# Side-chain replacements in a minibinder against a cold-shock protein

The target, a cold-shock protein from Bifidobacteriaceae: MPSGRVRWFDAKKGFGFIESDDGHDVFLPQTALPKDTRDVRKGAKVEYSVIDGSKGPVAMDVTFVKSAPSLVKATRPKPDDMSAIVEDLIKLLDSAGNQLRRHRYPSASDSKKLATLLRAVADNFDVQE

The starting minibinder, 73 residues long: GKAALRAEYRRRLKSFAKVQDRIASLYEQIAAGGRDGISEREMDRLEAAMDAANQELDRLGQVILAIKRRIAQ

This is the structural model for those sequences.
Amino acid sequence: MPSGRVRWFDAKKGFGFIESDDGHDVFLPQTALPKDTRDVRKGAKVEYSVIDGSKGPVAMDVTFVKSAPSLVKATRPKPDDMSAIVEDLIKLLDSAGNQLRRHRYPSASDSKKLATLLRAVADNFDVQE
Amino acid sequence: GKAALRAEYRRRLKSFAKVQDRIASLYEQIAAGGRDGISEREMDRLEAAMDAANQELDRLGQVILAIKRRIAQ
């Protein structure tokens, strides 16, 4: 079964690419993804069937490899480092809360920073034991 | 027979390649339209055509994989 990692996927365009383990780009149409796929992360490990078309390989019947939570656990910050990250998140959330109380969202830049940090922290807490 | 299955496989690969060509053309048109600021209506039309092309690619791909499995038996 061919395998690789998602190089990128654009849900608005309905396609992306897989980097095969051999280093080739494989076309990834949205229709090849599992039913109910909500989010496709850059770098997600996948297995797939392949059709060698004249314009290059096309992925079919893609499945996500379940080792992704174990990889996140292996790369987690140490508890002391994670504590510093959590303290920074608390400060950003407090600032955001004050702005929301004044009927304003934070700036686009601060909102993006907060969203990025929230996703990163959530991933490091949501690992399988 | 297997000769008939292989002939069908080749015919389906030919159709598949035509859909790949259409997808490549639509991708270029969508990219150019984004740069050139085409109307929302025209972009919607291109994206709908891309969605339809991807659905046809999937349909043909499933047929091709099924034929490939039968040839392997």
């Amino acid at each position: 079964m061919p395998s690789g990692r998602v190089r990128w996927f654009d849900a608005k365009k309905g396609f992306g690419f897989i980097e095969s383990d051999d280093g080739h780009d494989v076309f990834l149409p949205q229709t090849a993804l599992p039913k109910d796929t909500r989010d496709v992360r850059k770098g997600a490990k996948v297995e797939y069937s392949v059709i060698d078309g004249s314009k290059g390989p096309v992925a079919m019947d893609v499945t996500f490899v379940k080792s992704a939570p174990s990889l996140v656990k292996a790369t987690r910050p140490k508890p002391d480092d994670m504590s510093a990250i959590v303290e920074d998140l608390i400060k950003l959330l407090d600032s955001a809360g004050n702005q929301l109380r004044r009927h304003r969202y934070p700036s686009a830049s601060d909102s993006k920073k907060l969203a990025t940090l929230l996703r990163a922290v959530a991933d490091n807490f949501d690992v399988q034991e | 027979g297997k000769a008939a299955l292989r002939a069908e496989y080749r015919r389906r690969l030919k159709s598949f390649a035509k859909v790949q060509d259409r997808i490549a053309s639509l991708y270029e048109q969508i990219a150019a339209g984004g740069r050139d600021g085409i109307s929302e209506r025209e972009m919607d039309r291109l994206e709908a055509a891309m969605d339809a092309a991807n659905q046809e690619l999937d349909r043909l791909g499933q047929v091709i994989l099924a034929i490939k499995r039968r040839i392997a038996q």

The site lies across the target's strands, which expose Phe15, Phe27, Ile51, Val58 and Met60. Around this hydrophobic surface are a loop carrying Lys12 and Lys13, another running from Gly53 to Gly56, and a helical turn at Gln30 and Thr31. The binder meets it with two helices. All structures and outcomes here are computed, and none has been measured at the bench.

## 1. Position 20

Changing binder glutamine 20 to tyrosine is predicted to weaken binding severely. In the first helix, Gln20 lies against target Lys55 and hydrogen-bonds to the backbone of target Gly56. The tyrosine candidate cannot be placed reliably, perhaps because the ring is too bulky beside this loop.

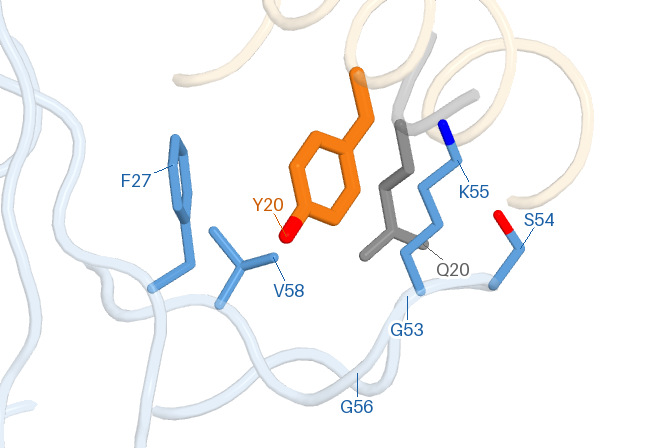
Binder glutamine 20 (gray, old) to tyrosine (orange, new), with target residues including Lys55 and Gly56 in blue. Only one of the repeated predictions is pictured each time, with dashes for its possible hydrogen bonds; only those that persist from model to model count as bonds in the text.

## 2. Positions 58 and 65

Aspartate 58 to phenylalanine with leucine 65 to valine is strongly disfavored by the calculation. From the second helix, Asp58 touches target Thr31, while Leu65 covers target Ser49, Ile51 and Met60. No dependable complex emerges. Valine may be too short for that patch, but the two effects cannot be separated.

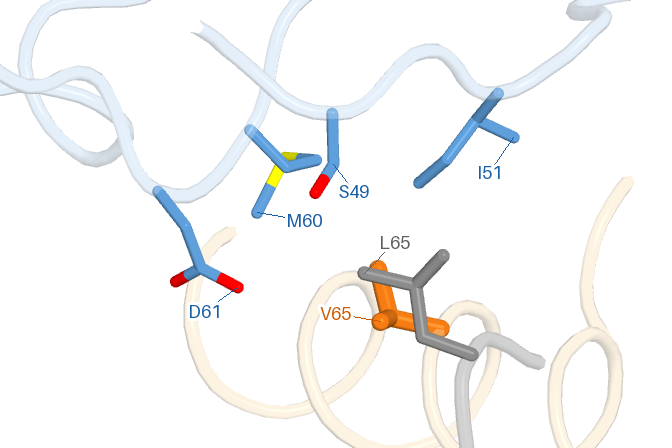
Leucine 65 to valine, beside target Ser49, Ile51 and Met60.

## 3. Position 34

Glycine 34 to glutamate gives a much better predicted binder and becomes the current lead. The first-helix glycine has no consistent partner, whereas glutamate forms a salt bridge with target Lys13. Elsewhere, binder Ile30 meets that lysine, binder Met50 reaches target Phe15, and binder Gln20 adds a hydrogen bond to the target's Lys55 backbone. Charge pairing probably helps, as may glutamate's greater helix propensity.

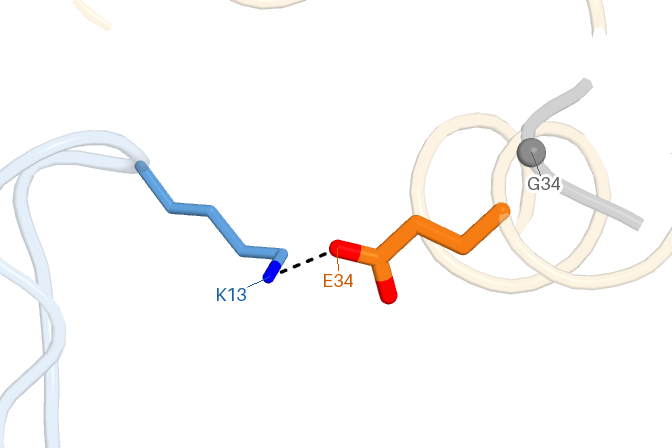
Glycine 34 to glutamate, with target Lys13.

## 4. Positions 17 and 57

A candidate combining alanine 17 to glutamate and leucine 57 to phenylalanine underperforms the current lead in silico. Ala17 only grazes target Ser54 and Lys55, while glutamate hydrogen-bonds to the serine's side chain and backbone. Position 57 keeps target Val58 but trades Phe27 for Pro29. Binder Phe16 loses target Gly53, and binder Gln20 loses its bonds to the loop backbone, which may outweigh the gains.

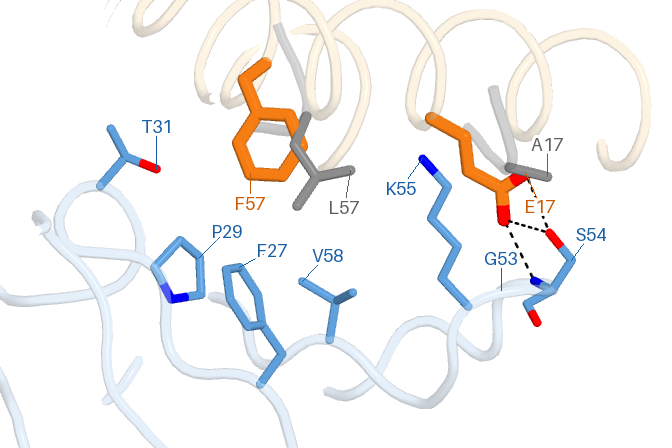
Alanine 17 to glutamate and leucine 57 to phenylalanine, with target Phe27, Pro29, Ser54 and Val58.

## 5. Position 23

Isoleucine 23 to tyrosine is predicted to impair binding greatly. The isoleucine, in the first helix, rests against target Phe27. With tyrosine there is no trustworthy arrangement of the two chains, which suggests little room for a longer side chain with a polar tip.

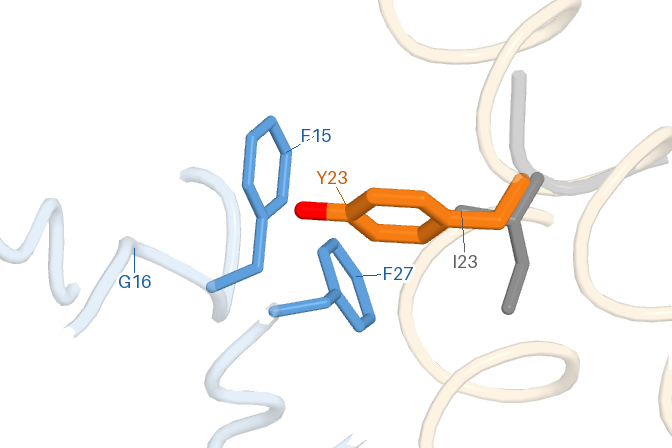
Isoleucine 23 to tyrosine, overlaid on the earlier design's pose, near target Phe15 and Phe27.

## 6. Position 61

The calculation heavily disfavors glycine 61 to alanine. This second-helix glycine just brushes target Ile51 and Met60, and one added methyl group leaves the binder's placement uncertain. Alanine normally suits a helix, so the likely problem is that the helix passes too close to the target to admit a side chain.

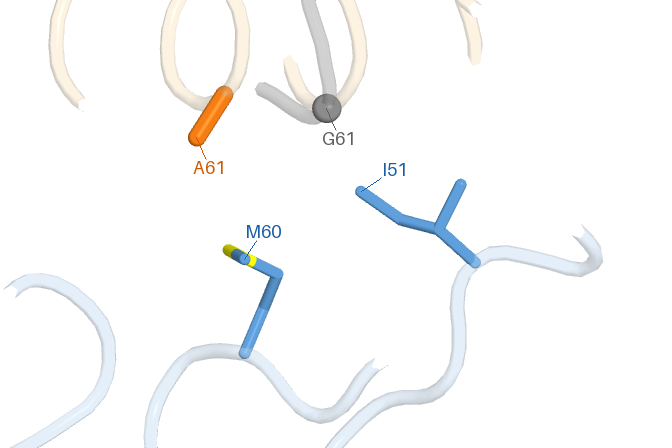
Glycine 61 to alanine, facing target Ile51 and Met60.

## 7. Positions 23 and 65

Together, isoleucine 23 to threonine and leucine 65 to methionine make a far poorer predicted binder. The smaller, polar threonine gives up target Phe27, and methionine holds target Ile51 and Met60 but not Ser49. Binder Leu57 also parts from target Val58. Thinner hydrophobic coverage is a plausible cause, though neither replacement is tested alone.

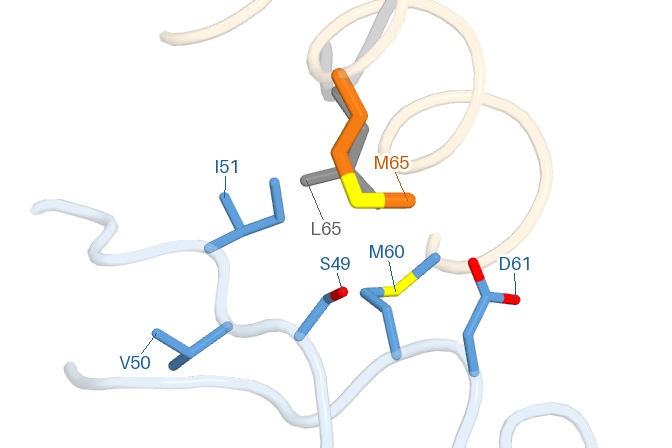
Leucine 65 to methionine, with target Ser49, Ile51 and Met60.

## 8. Positions 47 and 64

With glutamate 47 to leucine and isoleucine 64 to leucine, the candidate outperforms the current lead by a wide margin in silico, and both second-helix replacements are carried forward. Glu47 touches only target Lys12, while Leu47 reaches Lys13 too, plausibly using the hydrocarbon stems of the lysines. Position 64 contacts target Ile51 before and after. Either replacement, or both, could supply the gain.

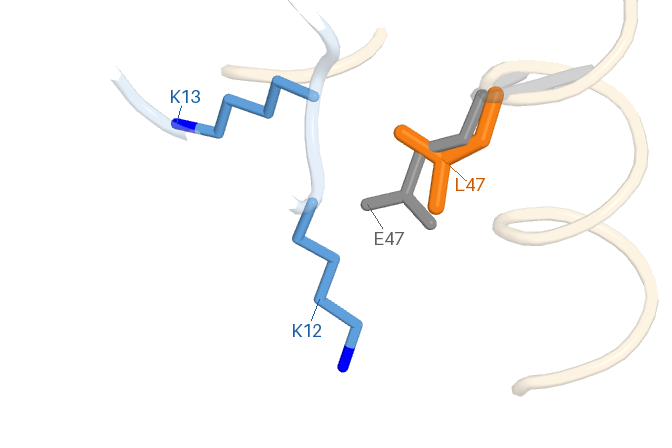
Glutamate 47 to leucine, alongside target Lys12 and Lys13.

## 9. Position 57

On its own, leucine 57 to phenylalanine is predicted to weaken binding sharply. The ring retains leucine's contacts with target Phe27 and Val58 and adds Pro29. However, binder Phe16 and Gln20 both lose target Gly53, and Gln20 loses its bond to the target's Lys55 backbone. Candidate 4 shows similar losses, so the larger ring may shift the first helix against that loop.

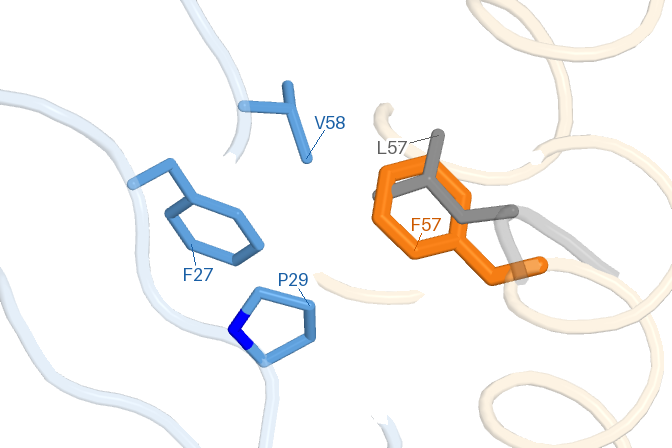
Leucine 57 to phenylalanine, among target Phe27, Pro29 and Val58.

## 10. Position 62

Glutamine 62 to tyrosine is disfavored by the calculation. In the second helix, glutamine lies against target Met60 and hydrogen-bonds to target Asp61. Tyrosine does the same and also leans on the aspartate, so the contacts do not explain the decline.

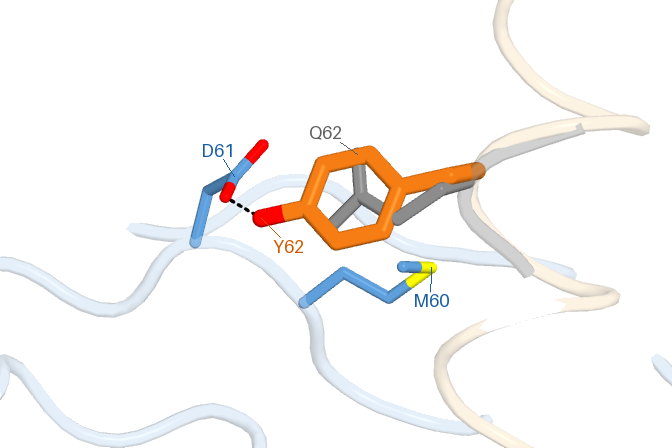
Glutamine 62 to tyrosine, next to target Met60 and Asp61.

## 11. Position 20

Glutamine 20 to glutamate yields a poorer predicted binder. The side chain still touches target Gly53 and Lys55 and bonds to the latter's backbone, but exchanges its hydrogen bond to target Gly56 for bonds to Ser54. Binder Ala24 gains target Lys55, while binder Leu57 loses target Val58. An amide can donate hydrogen bonds and a carboxylate cannot, which may explain why glutamine suits this loop.

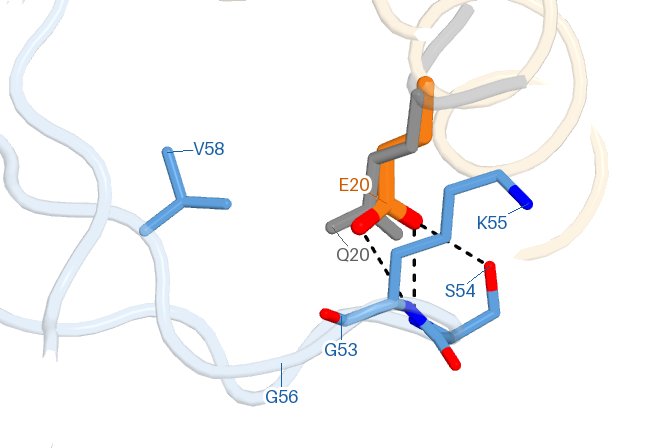
Glutamine 20 to glutamate, with the target's Gly53 to Gly56 loop and Val58.

## 12. Position 34

Changing glutamate 34 to tryptophan is predicted to impair binding severely. The salt bridge to target Lys13 gives way to a glancing contact, and binder Leu47 separates from target Lys12 and Lys13. Since both glycine and tryptophan fare much worse than glutamate, the negative charge appears to be what matters.

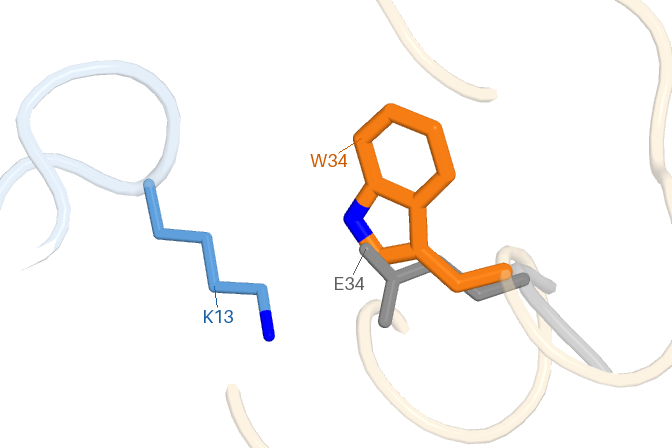
Glutamate 34 to tryptophan, near target Lys13.

## 13. Position 47

Leucine 47 to phenylalanine leaves predicted binding about unchanged, and the current lead keeps leucine. The ring stays on target Lys13 while letting go of Lys12. Either hydrophobic shape seems acceptable here.

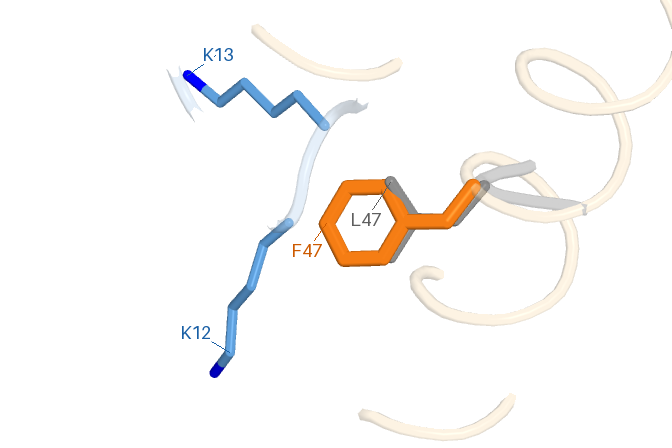
Leucine 47 to phenylalanine, with target Lys12 and Lys13.

## 14. Position 58

The calculation is essentially indifferent to aspartate 58 to histidine, so aspartate stays. Histidine preserves the contact with target Thr31, hydrogen-bonds to its backbone and reaches target Met60. These additions bring no evident benefit, perhaps because the new bond merely replaces one to water.

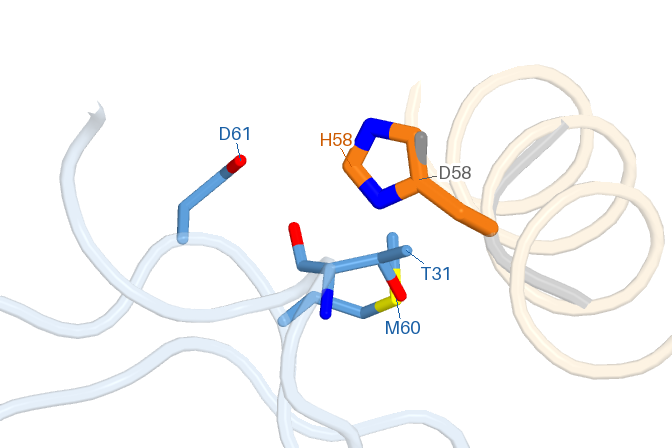
Aspartate 58 to histidine, beside target Thr31, Met60 and Asp61.

## 15. Positions 20 and 54

Glutamine 20 to aspartate, paired with asparagine 54 to tyrosine, greatly underperforms in silico. The shorter aspartate loses target Gly53 and Gly56 and, like glutamate, bonds to Ser54. In the second helix, Asn54 hydrogen-bonds to the target's Gly14 backbone; tyrosine bonds to the Lys13 backbone instead and spreads over target Gly14 and Gln30 as well as Pro29. New polar contacts form elsewhere, but binder Asp21, Ile30 and Leu47 each lose packing against a target lysine. Both loops seem disturbed, and either replacement may be responsible.

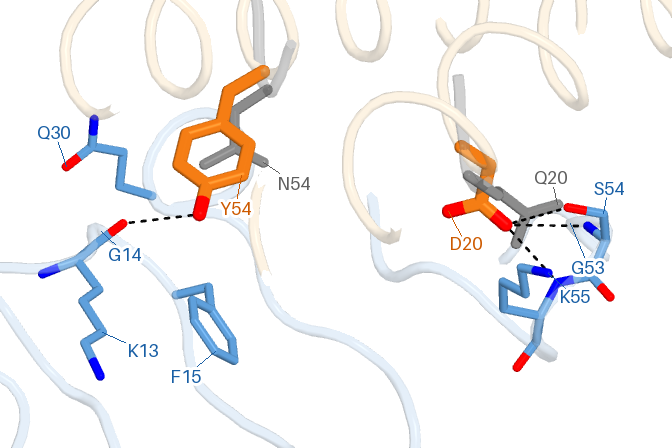
Glutamine 20 to aspartate and asparagine 54 to tyrosine, with target Lys13, Gly14, Gln30, Ser54 and Lys55.

## 16. Position 64

Leucine 64 to tyrosine is predicted to weaken binding. Both side chains sit against target Ile51, so the contacts offer no clear reason. A compact aliphatic group may simply fit that partner better.

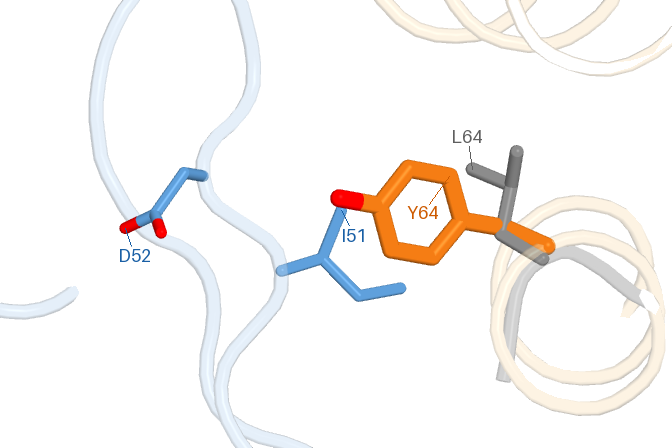
Leucine 64 to tyrosine, near target Ile51 and Asp52.

## 17. Position 27

Binder tyrosine 27 to isoleucine is predicted to improve binding, and this candidate becomes the current lead. From the first helix, either residue contacts target Phe15. With the partner unchanged, the reason is uncertain, although the branched side chain may settle more snugly on the ring.

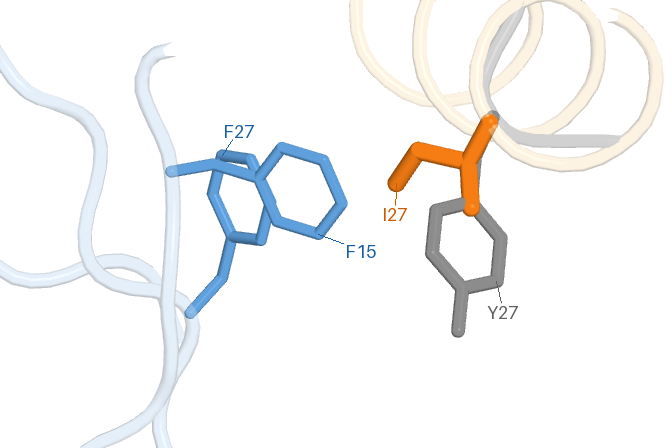
Binder tyrosine 27 to isoleucine, with target Phe15 and Phe27.

## What the target asks of a binder

The best design overall is candidate 17: GKAALRAEYRRRLKSFAKVQDRIASLIEQIAAGERDGISEREMDRLLAAMDAANQELDRLGQVLLAIKRRIAQ

It carries glycine 34 to glutamate, glutamate 47 to leucine, isoleucine 64 to leucine and tyrosine 27 to isoleucine. It is a far better predicted binder than the start, and its interface is modelled with confidence.

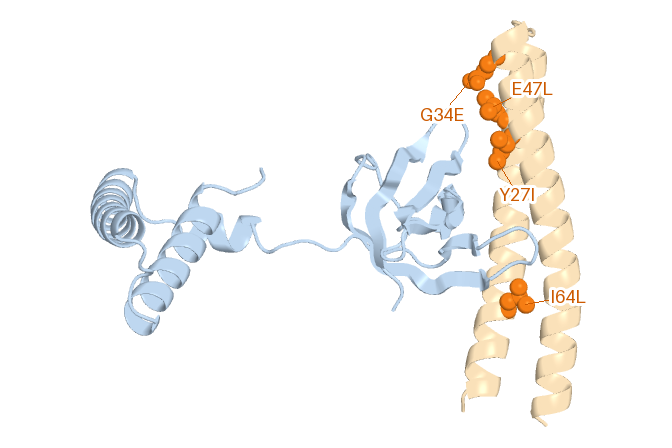
The final complex, with the target pale blue, the binder pale orange and side chains that differ from the start as orange spheres.

The predictions favor mostly aliphatic side chains over the target's strands. Binder Ile27 and Met50 cover target Phe15, binder Ile23 and Leu57 cover target Phe27, and binder Phe16, Leu64 and Leu65 gather around target Ile51. Nearby, binder position 61 is best left as glycine.

At the rim, they favor glutamate at binder position 34 to pair with target Lys13, and leucine or phenylalanine at 47 against the same lysine. Neutral amides are the preferred hydrogen-bonding groups among those tried: binder Gln20 for the target's Lys55 and Gly56 backbone, binder Gln62 for target Asp61 and, less certainly, binder Asn54 for target Gly14.

The calculations argue against tyrosine at binder positions 20, 23, 62 and 64, phenylalanine at 57, tryptophan at 34 and an acid at 20. An extra local contact is not enough to improve predicted binding, particularly when it comes at the expense of the binder's hold on the flanking loops.